The target is the DUF1318 domain-containing protein from Sphingomonas, and the binder is a 63-residue minibinder.

Target sequence: MRRALLLAAGAVALLAGPAPAQNSPVIAAARLAGQVGERYDGFLGTVQPQGGIVRSATDGVNIRRRTLYARFAAQRGVSPAEVGITAGCTLLARVQVGEAYLLSDNVWRRRQPGESAPVPSYCTGG
Starting binder sequence: MSPEAYRALDMLLRAFDEEYDRALEEARRRGEEPPSEEELSERTFRVVLQKHPEPFVIYVRGR

Predicted complex (target, then binder):
Amino acid sequence: MRRALLLAAGAVALLAGPAPAQNSPVIAAARLAGQVGERYDGFLGTVQPQGGIVRSATDGVNIRRRTLYARFAAQRGVSPAEVGITAGCTLLARVQVGEAYLLSDNVWRRRQPGESAPVPSYCTGG
Amino acid sequence: MSPEAYRALDMLLRAFDEEYDRALEEARRRGEEPPSEEELSERTFRVVLQKHPEPFVIYVRGR
């Protein structure tokens, strides 16, 4: 166990989460709590209505993703929605055991122990 | 989407998040107000494309 990284506890109040440099600590904690999860359309969703910092952080992620999808779509001559669904394939592949996710049937689920990542069958690149 | 597009999106998503977090941390360290989401996205996109131009080369050659 690599608990020494967690024992950087001298600043525990600020950076208690694992490698949060990639994402806001708020989002990392919200994923673990099942408050947010990846959607099939490439956007982060809140499992239940959220206010405050969780909502703000989720909105920030989605603004960045919308910008990326739009620019990639323009370069490929496709719609941003199509790019979002394609990105959803790679994002759903990252869903960890216990984390929430939303598929196209609009049902929130949690990945269970022993299950593969929730990558839809249409996500095979051909 | 082609397999190349899928890999390119995966790499861009990772790189974009990394550069975004770095830019925010830099602003915090300098005691500056964080840039707007639009400004951060534009800066990050520019840096990511400079570091990882290969994901976009396919579009230019694929005429």

Everything said here about structure or binding, including who wins each trial, comes out of a computer model; none of it has been measured.

Q: Trial 1 makes two mutations in the starting binder. Alanine 5 to glutamine is on helix 1, where the alanine only grazes the target's Phe72 and Arg76. Glutamate 42 to proline is on helix 2, where the glutamate brushes the target's Arg71. Would the double variant outcompete the running best for the target?

A: Yes, plausibly it would, and by a wide predicted margin, so both mutations are carried forward. The new side chains themselves still make only light contact, Gln5 with Arg76 and Pro42 with Arg71. The larger change is a shift of the whole pose: binder Met1 now rests on Arg76, Phe16 reaches Phe72, and Ser41 hydrogen-bonds to Arg71, while some contacts with Leu68 and Val83 are lost. The gain probably comes from this resettling, and the trial can't divide the credit between the two mutations.

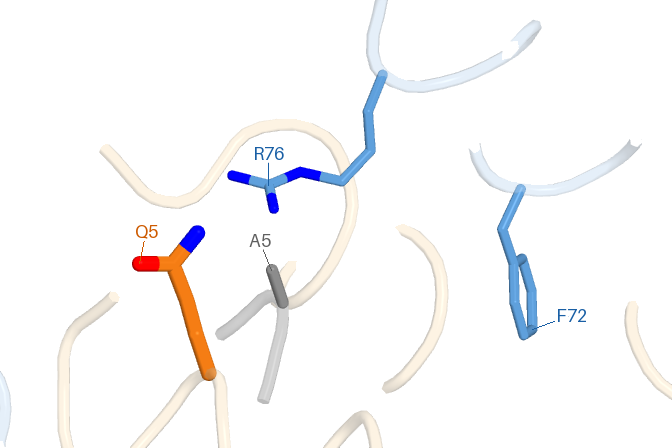
Alanine 5 to glutamine, with the old side chain in gray, the new one in orange, and the target's Phe72 and Arg76 in blue. Here and below, any dashes link polar atoms that lie close in one sampled model; the text follows the consensus of the predictions, so the two can differ.

Q: Trial 2 takes proline 42 to valine on helix 2, where the proline brushes the target's Arg71, and glycine 62 to alanine in the C-terminal loop, where the glycine has no lasting contact. If both went into the binder, would the complex with the target be more or less stable?

A: Less stable, the model predicts, and the running best stays. Val42 does settle against Arg71, and Ala62 still touches nothing steadily. Elsewhere, though, Ser41 gives up its hydrogen bond to Arg71, Phe16 leaves Phe72, and Val60 leaves Gln75. Those losses may outweigh the one gain, but which mutation causes them is unclear.

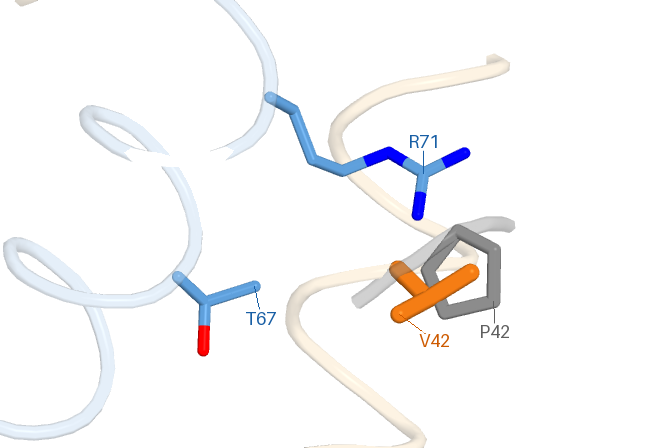
Proline 42 to valine, beside the target's Thr67 and Arg71.

Q: Trial 3 pairs leucine 13 to valine, on helix 1, with tyrosine 59 to arginine, on helix 3. Leu13 packs against the target's Ala87. Tyr59 lies on Phe72 and Arg76, and its backbone hydrogen-bonds to Arg76. Could you possibly give me your verdict on the pair: a help, a hindrance, or neither for binding the target?

A: A hindrance, and a large one by prediction; neither mutation is kept. The model finds no placement of this variant that it trusts, so there are no new contacts to read. One likely reason is that arginine replaces an aromatic ring with a positive charge right beside the target's own Arg76. The shorter valine may also contribute.

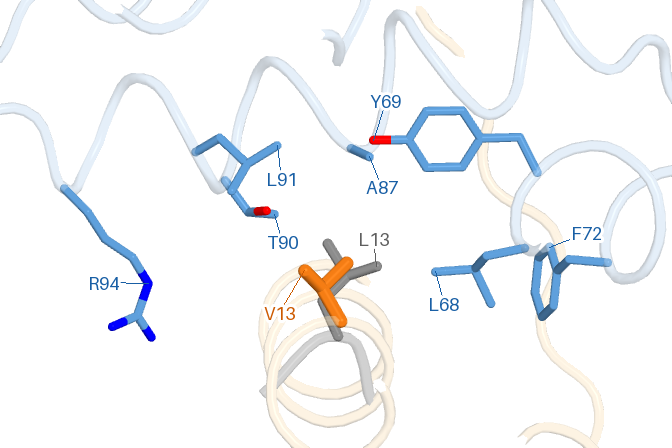
Leucine 13 to valine, with nearby target residues including Leu68, Phe72, Ala87 and Leu91.

Q: Trial 4 changes two aromatic residues on helix 3: phenylalanine 56 to histidine and tyrosine 59 to tryptophan. Phe56 packs on the target's Phe72 and Gln75, and Tyr59 covers Phe72 and Arg76. Would you expect the pair to loosen this binder's hold on the target?

A: Yes, it loosens considerably in the model, and the running best is unchanged. Trp59 actually adds contacts, packing on Val83 as well and hydrogen-bonding to the backbone of Phe72. His56 hydrogen-bonds to Gln75 but no longer packs on Phe72. Swapping a greasy ring for a more polar one may be the cost, though the two mutations aren't separated.

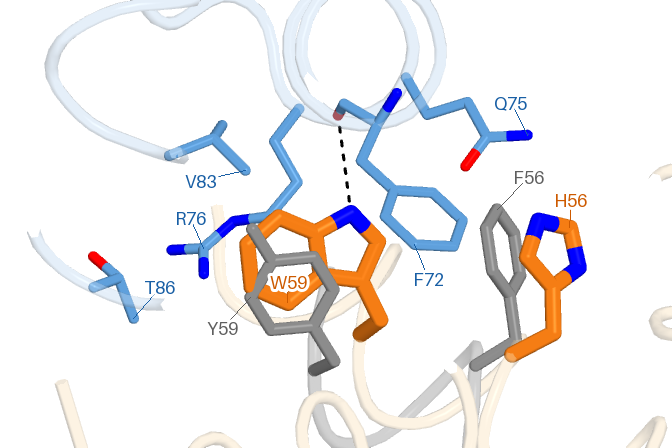
Tyrosine 59 to tryptophan and phenylalanine 56 to histidine, around the target's Phe72, Gln75, Arg76, Val83 and Thr86.

Q: Trial 5 makes two mutations on helix 2: glutamate 37 to aspartate and proline 42 to leucine. Glu37 packs on the target's Ile63, and Pro42 skims Arg71. Would the double variant outcompete the running best for the target?

A: No, plausibly it would lose, and by a lot; neither mutation is carried forward. Leu42 packs on Arg71, but Asp37 trades its Ile63 contact for a hydrogen bond to Thr67. Phe16 also leaves Phe72, and Ser41 loses its hydrogen bond to Arg71. Aspartate's shorter side chain may not reach Ile63 as glutamate's does.

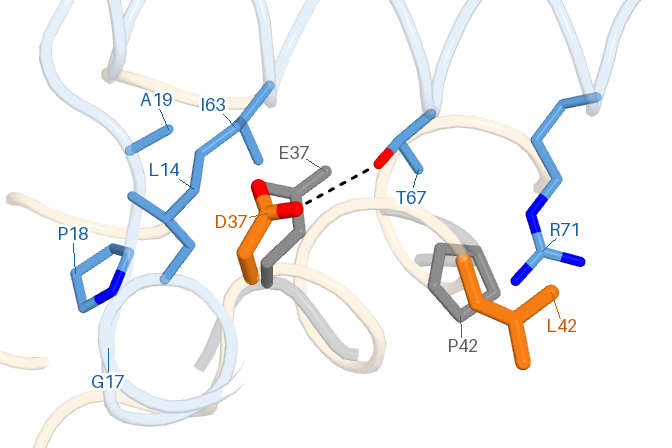
Glutamate 37 to aspartate and proline 42 to leucine, near the target's Ile63, Thr67 and Arg71.

Q: Trial 6 stays on helix 1, with glutamine 5 to histidine and phenylalanine 16 to methionine. Gln5 grazes the target's Arg76, while Phe16 packs on Leu68 and Phe72. If both went into the binder, would the complex with the target be more or less stable?

A: Much less stable, by prediction, so Gln5 and Phe16 remain. His5 touches Arg76 as lightly as before. Met16 now lies on Arg64 instead of Leu68 and Phe72, and binder Phe45 also loses Phe72. Methionine has no aromatic ring, which may matter here, although histidine's share is unknown.

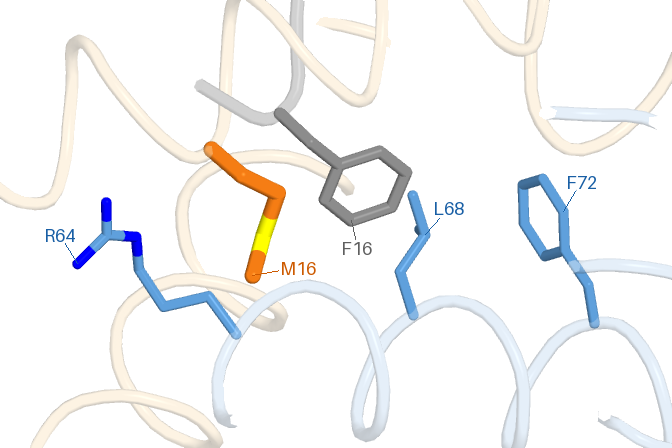
Phenylalanine 16 to methionine, facing the target's Arg64, Leu68 and Phe72.

Q: Trial 7 combines phenylalanine 45 to tyrosine, on helix 2, with valine 57 to arginine, on helix 3. Phe45 packs on the target's Leu68, Arg71 and Phe72; Val57 has no steady contact. Could you possibly give me your verdict on the pair: a help, a hindrance, or neither for binding the target?

A: A help, according to the model, and both mutations join the running best. Yet the contacts hardly explain it: Tyr45 packs on the same three residues, and Arg57 still touches nothing steadily. Tyrosine keeps the ring and adds a polar hydroxyl, which may suit a patch that includes Arg71, but Arg57 could be contributing too.

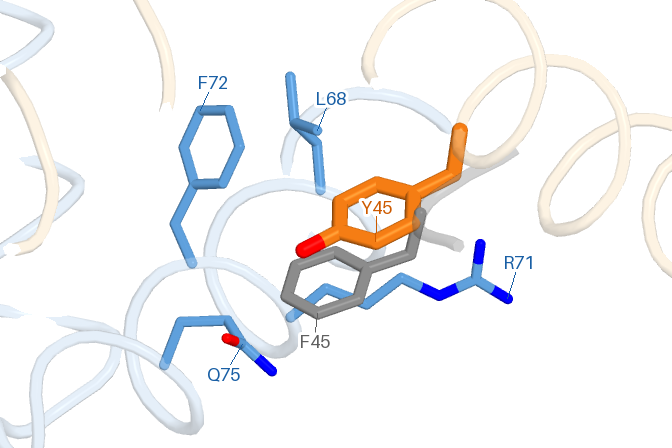
Phenylalanine 45 to tyrosine, over the target's Leu68, Arg71, Phe72 and Gln75.

Q: Trial 8 is a single mutation on helix 3, phenylalanine 56 to threonine. The phenylalanine packs on the target's Gln75. Would you expect it to loosen this binder's hold on the target?

A: Yes, it loosens greatly in the prediction, and Phe56 stays. Thr56 has no steady contact, and the pose shifts. Tyr45 picks up a hydrogen bond to Gln75, but Met1 leaves Arg76 and Ser41 loses its hydrogen bond to Arg71. Threonine is probably too small to fill the space left by the ring, and here no second mutation shares the blame.

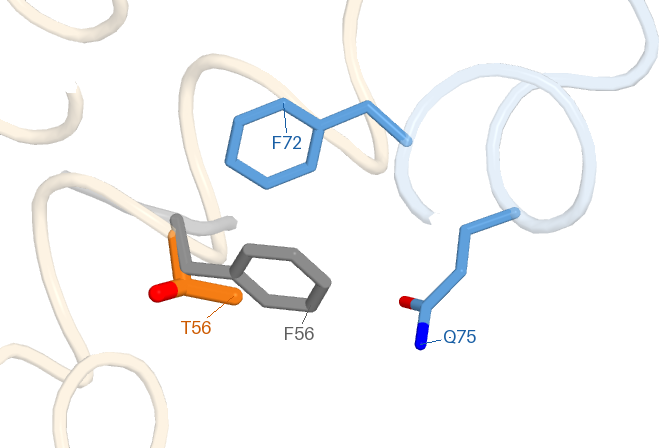
Phenylalanine 56 to threonine, with the target's Phe72 and Gln75.

Q: Trial 9 makes two mutations on helix 1: aspartate 21 to arginine and leucine 24 to valine. Asp21 packs on the target's Asn23, and Leu24 has no steady contact. Would the double variant outcompete the running best for the target?

A: No, plausibly it would lose, and the running best stands. Arg21 drops the Asn23 contact, and Val24 gains none. Tyr6 and Pro3 of the binder now reach the target's Gly125, but Ser41 again loses its hydrogen bond to Arg71. Reversing the charge at position 21 may be what hurts; this pair alone can't show it.

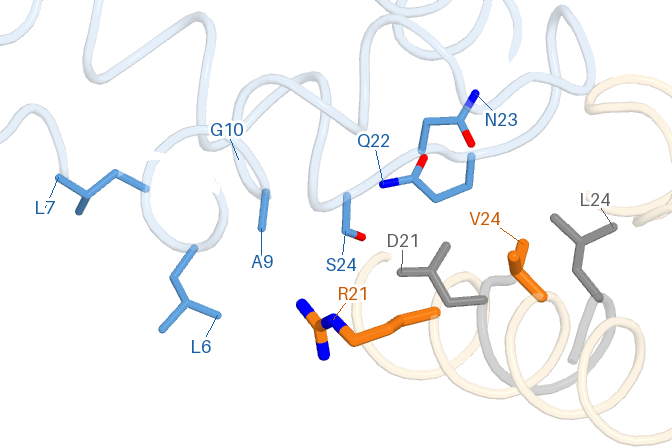
Aspartate 21 to arginine and leucine 24 to valine, near the target's Gln22, Asn23 and Ser24.

Q: Trial 10 takes valine 60 to isoleucine at the end of helix 3, where the valine packs on the target's Gln75, and glycine 62 to alanine in the loop beyond, where the glycine has no steady contact. If both went into the binder, would the complex with the target be more or less stable?

A: About equally stable, the model suggests, so the running best is left as it was. Ile60 packs on Arg76 rather than Gln75, and Ala62 just touches Arg76. Both mutations add little bulk and no charge, which fits a small effect.

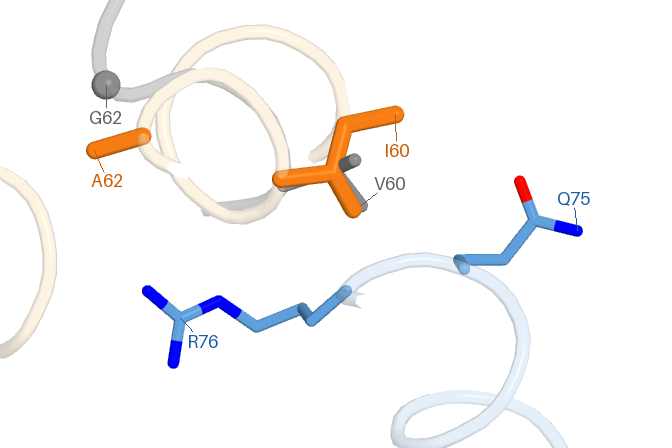
Valine 60 to isoleucine and glycine 62 to alanine, beside the target's Gln75 and Arg76.

Q: Trial 11 is proline 42 to valine alone, on helix 2, now in a binder that carries Tyr45 and Arg57. The proline still only skims the target's Arg71. Could you possibly give me your verdict on it: a help, a hindrance, or neither for binding the target?

A: A help, by prediction, and Val42 is carried forward. It packs on Arg71, Ser41 moves onto Thr67, and Glu37 reaches Gly60. In exchange, the hydrogen bonds from Ser41 and from the backbone of Tyr59 are lost. Valine's fuller contact with Arg71 may explain the gain, but the same contact forms in trial 2, which loses, so it isn't enough by itself.

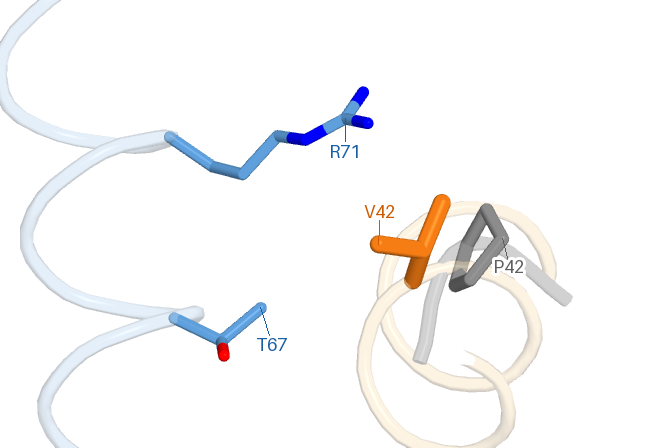
Proline 42 to valine in the Tyr45 and Arg57 background, with the target's Thr67 and Arg71.

Q: Trial 12 tests aspartate 21 to arginine by itself on helix 1. In the running best, Asp21 hydrogen-bonds to the target's Ser24. Would you expect it to loosen this binder's hold on the target?

A: Yes, it loosens markedly in the model, and Asp21 stays. Arg21 merely brushes Asn23, the hydrogen bond to Ser24 is gone, and Leu13 loses Leu91. A long, positive side chain seems a poor stand-in for a short, negative one here.

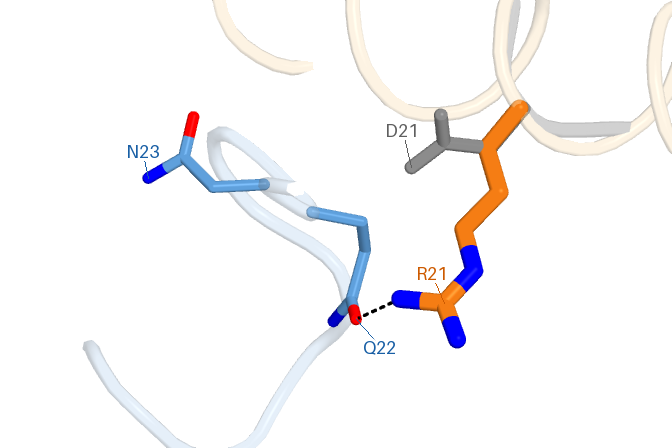
Aspartate 21 to arginine, with the old binder laid onto the new pose, near the target's Gln22 and Asn23.

Q: Trial 13 joins aspartate 17 to proline, in the middle of helix 1, with glycine 62 to alanine in the C-terminal loop. Neither old residue has a steady target contact. Would the double variant outcompete the running best for the target?

A: No, plausibly it would lose heavily, and neither mutation is kept. Pro17 grazes Gln22 and Asn23, and Ala62 touches nothing steadily. The pose shifts, with Glu37 leaving Gly60 and Tyr45 leaving Phe72. Proline disrupts helices, so the likely harm is to the shape of helix 1 rather than to any contact made by Asp17.

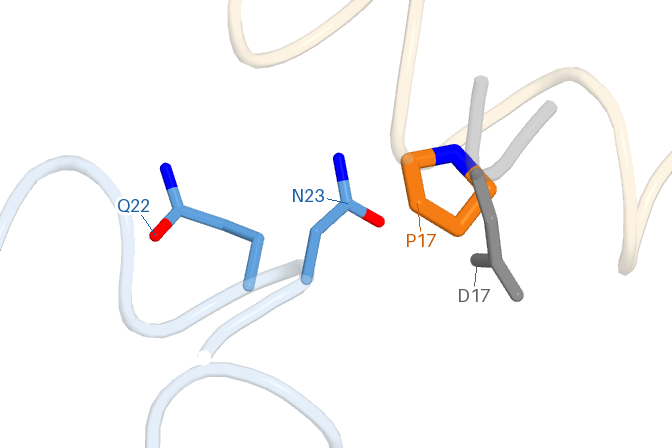
Aspartate 17 to proline, near the target's Gln22 and Asn23.

Q: Trial 14 takes tyrosine 45 back to phenylalanine, on helix 2, and valine 60 to lysine, on helix 3. Tyr45 packs on the target's Leu68, Arg71 and Phe72, and Val60 packs on Gln75. If both went into the binder, would the complex with the target be more or less stable?

A: Far less stable, the model predicts, and the running best holds. The pose shifts: Phe45 now packs on Thr67 and Arg71 only, Lys60 has no steady contact, and Val42 leaves Arg71. A charged lysine may be a poor swap for a small greasy side chain, but the loss of the tyrosine hydroxyl could matter as well.

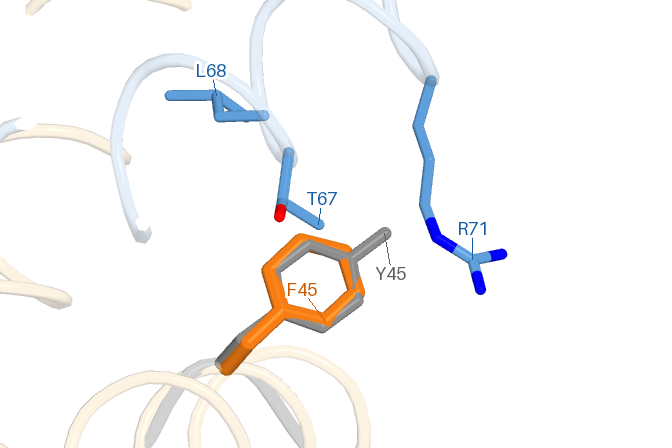
Tyrosine 45 to phenylalanine, with the old binder laid onto the new pose, near the target's Thr67, Leu68 and Arg71.

Q: Trial 15 pairs phenylalanine 16 to methionine, on helix 1, with serine 41 to glycine, on helix 2. Phe16 packs on the target's Arg64 and Leu68, and Ser41 on Thr67. Could you possibly give me your verdict on the pair: a help, a hindrance, or neither for binding the target?

A: A hindrance, and a large one as predicted, so both old residues remain. Met16 keeps the same two partners, and Asp17 even gains a salt bridge with Arg64. Gly41, with no side chain to offer, only skims Arg64 and Thr67, while Met1 leaves Arg76 and Glu37 leaves Gly60. The missing ring at 16 and the missing side chain at 41 are both plausible causes.

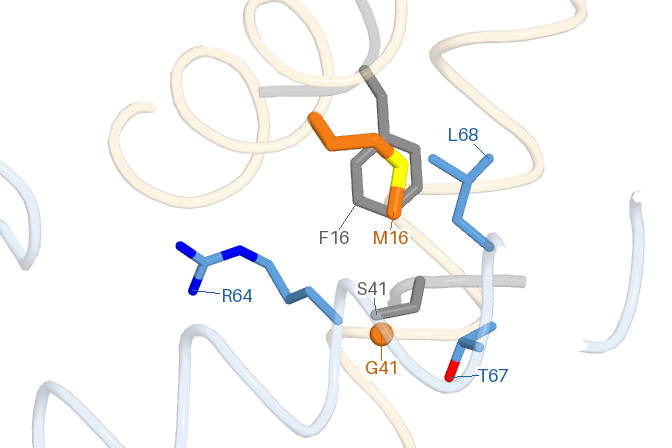
Phenylalanine 16 to methionine and serine 41 to glycine, with the target's Arg64, Thr67 and Leu68.

Q: Trial 16 makes two mutations on helix 2: glutamate 37 to alanine and tyrosine 45 to phenylalanine. Glu37 packs on the target's Gly60 and Ile63, and Tyr45 on Leu68, Arg71 and Phe72. Would you expect the pair to loosen this binder's hold on the target?

A: Yes, it loosens a great deal in the model, and neither mutation is adopted. Ala37 keeps Ile63 but loses Gly60, while Phe45 keeps all three partners. The contacts don't account for so large a drop. Both mutations remove a polar group, which may be part of it.

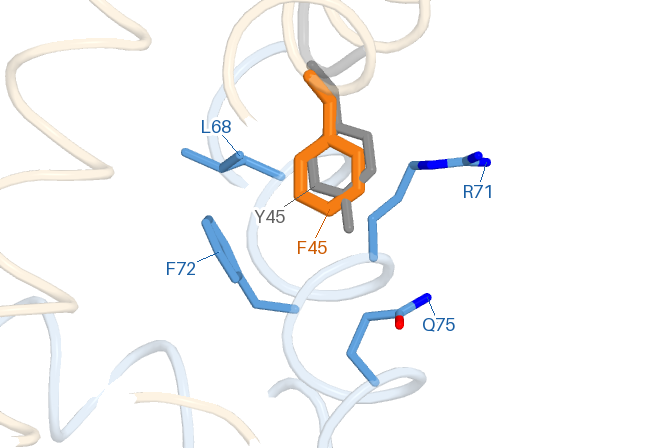
Tyrosine 45 to phenylalanine, over the target's Leu68, Arg71, Phe72 and Gln75.

Q: Which design stands at the end?

A: The winner of trial 11, which carries Gln5, Val42, Tyr45 and Arg57 and is predicted to bind far better than the starting binder.

Final binder sequence: MSPEQYRALDMLLRAFDEEYDRALEEARRRGEEPPSEEELSVRTYRVVLQKHPEPFRIYVRGR

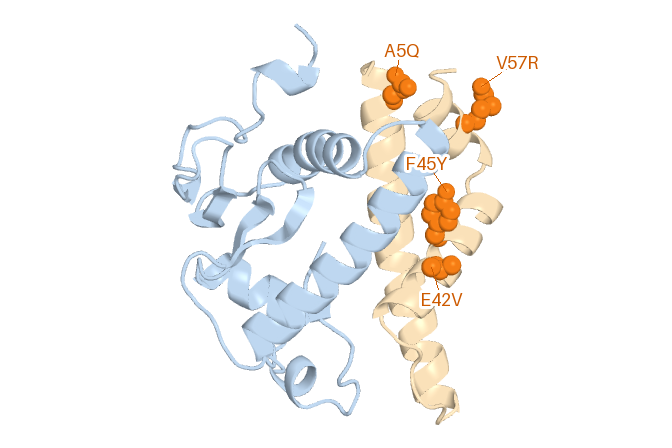
The whole final complex, with the target in pale blue, the binder in pale orange, and the side chains that differ from the start as orange spheres.

Q: What does this target want from a binder?

A: The predictions favor aromatic side chains over the target's Leu68, Phe72, Gln75 and Arg76. Phe56 has the clearest case, since threonine alone costs a great deal there. Tyr59 and Phe16 also look worth keeping, though their replacements were tried only in pairs. At 45, tyrosine looks better than phenylalanine, again only from paired mutations.

Beside Arg71, valine at 42 is favored over proline in the final background. Near Asn23 and Ser24, a short acidic residue at 21 is favored, and arginine is best avoided. Glu37 and Ser41 seem worth leaving alone, with less certainty. Asp10, which forms a salt bridge with the target's Arg94, was never varied, so its value is untested.

The predictions also warn against proline within helix 1 and against adding positive charge at 59 or 60, near Gln75 and Arg76, though each of those warnings rests on a paired trial. Finally, more contacts don't guarantee a better design: Trp59 gains several in a variant that loses badly.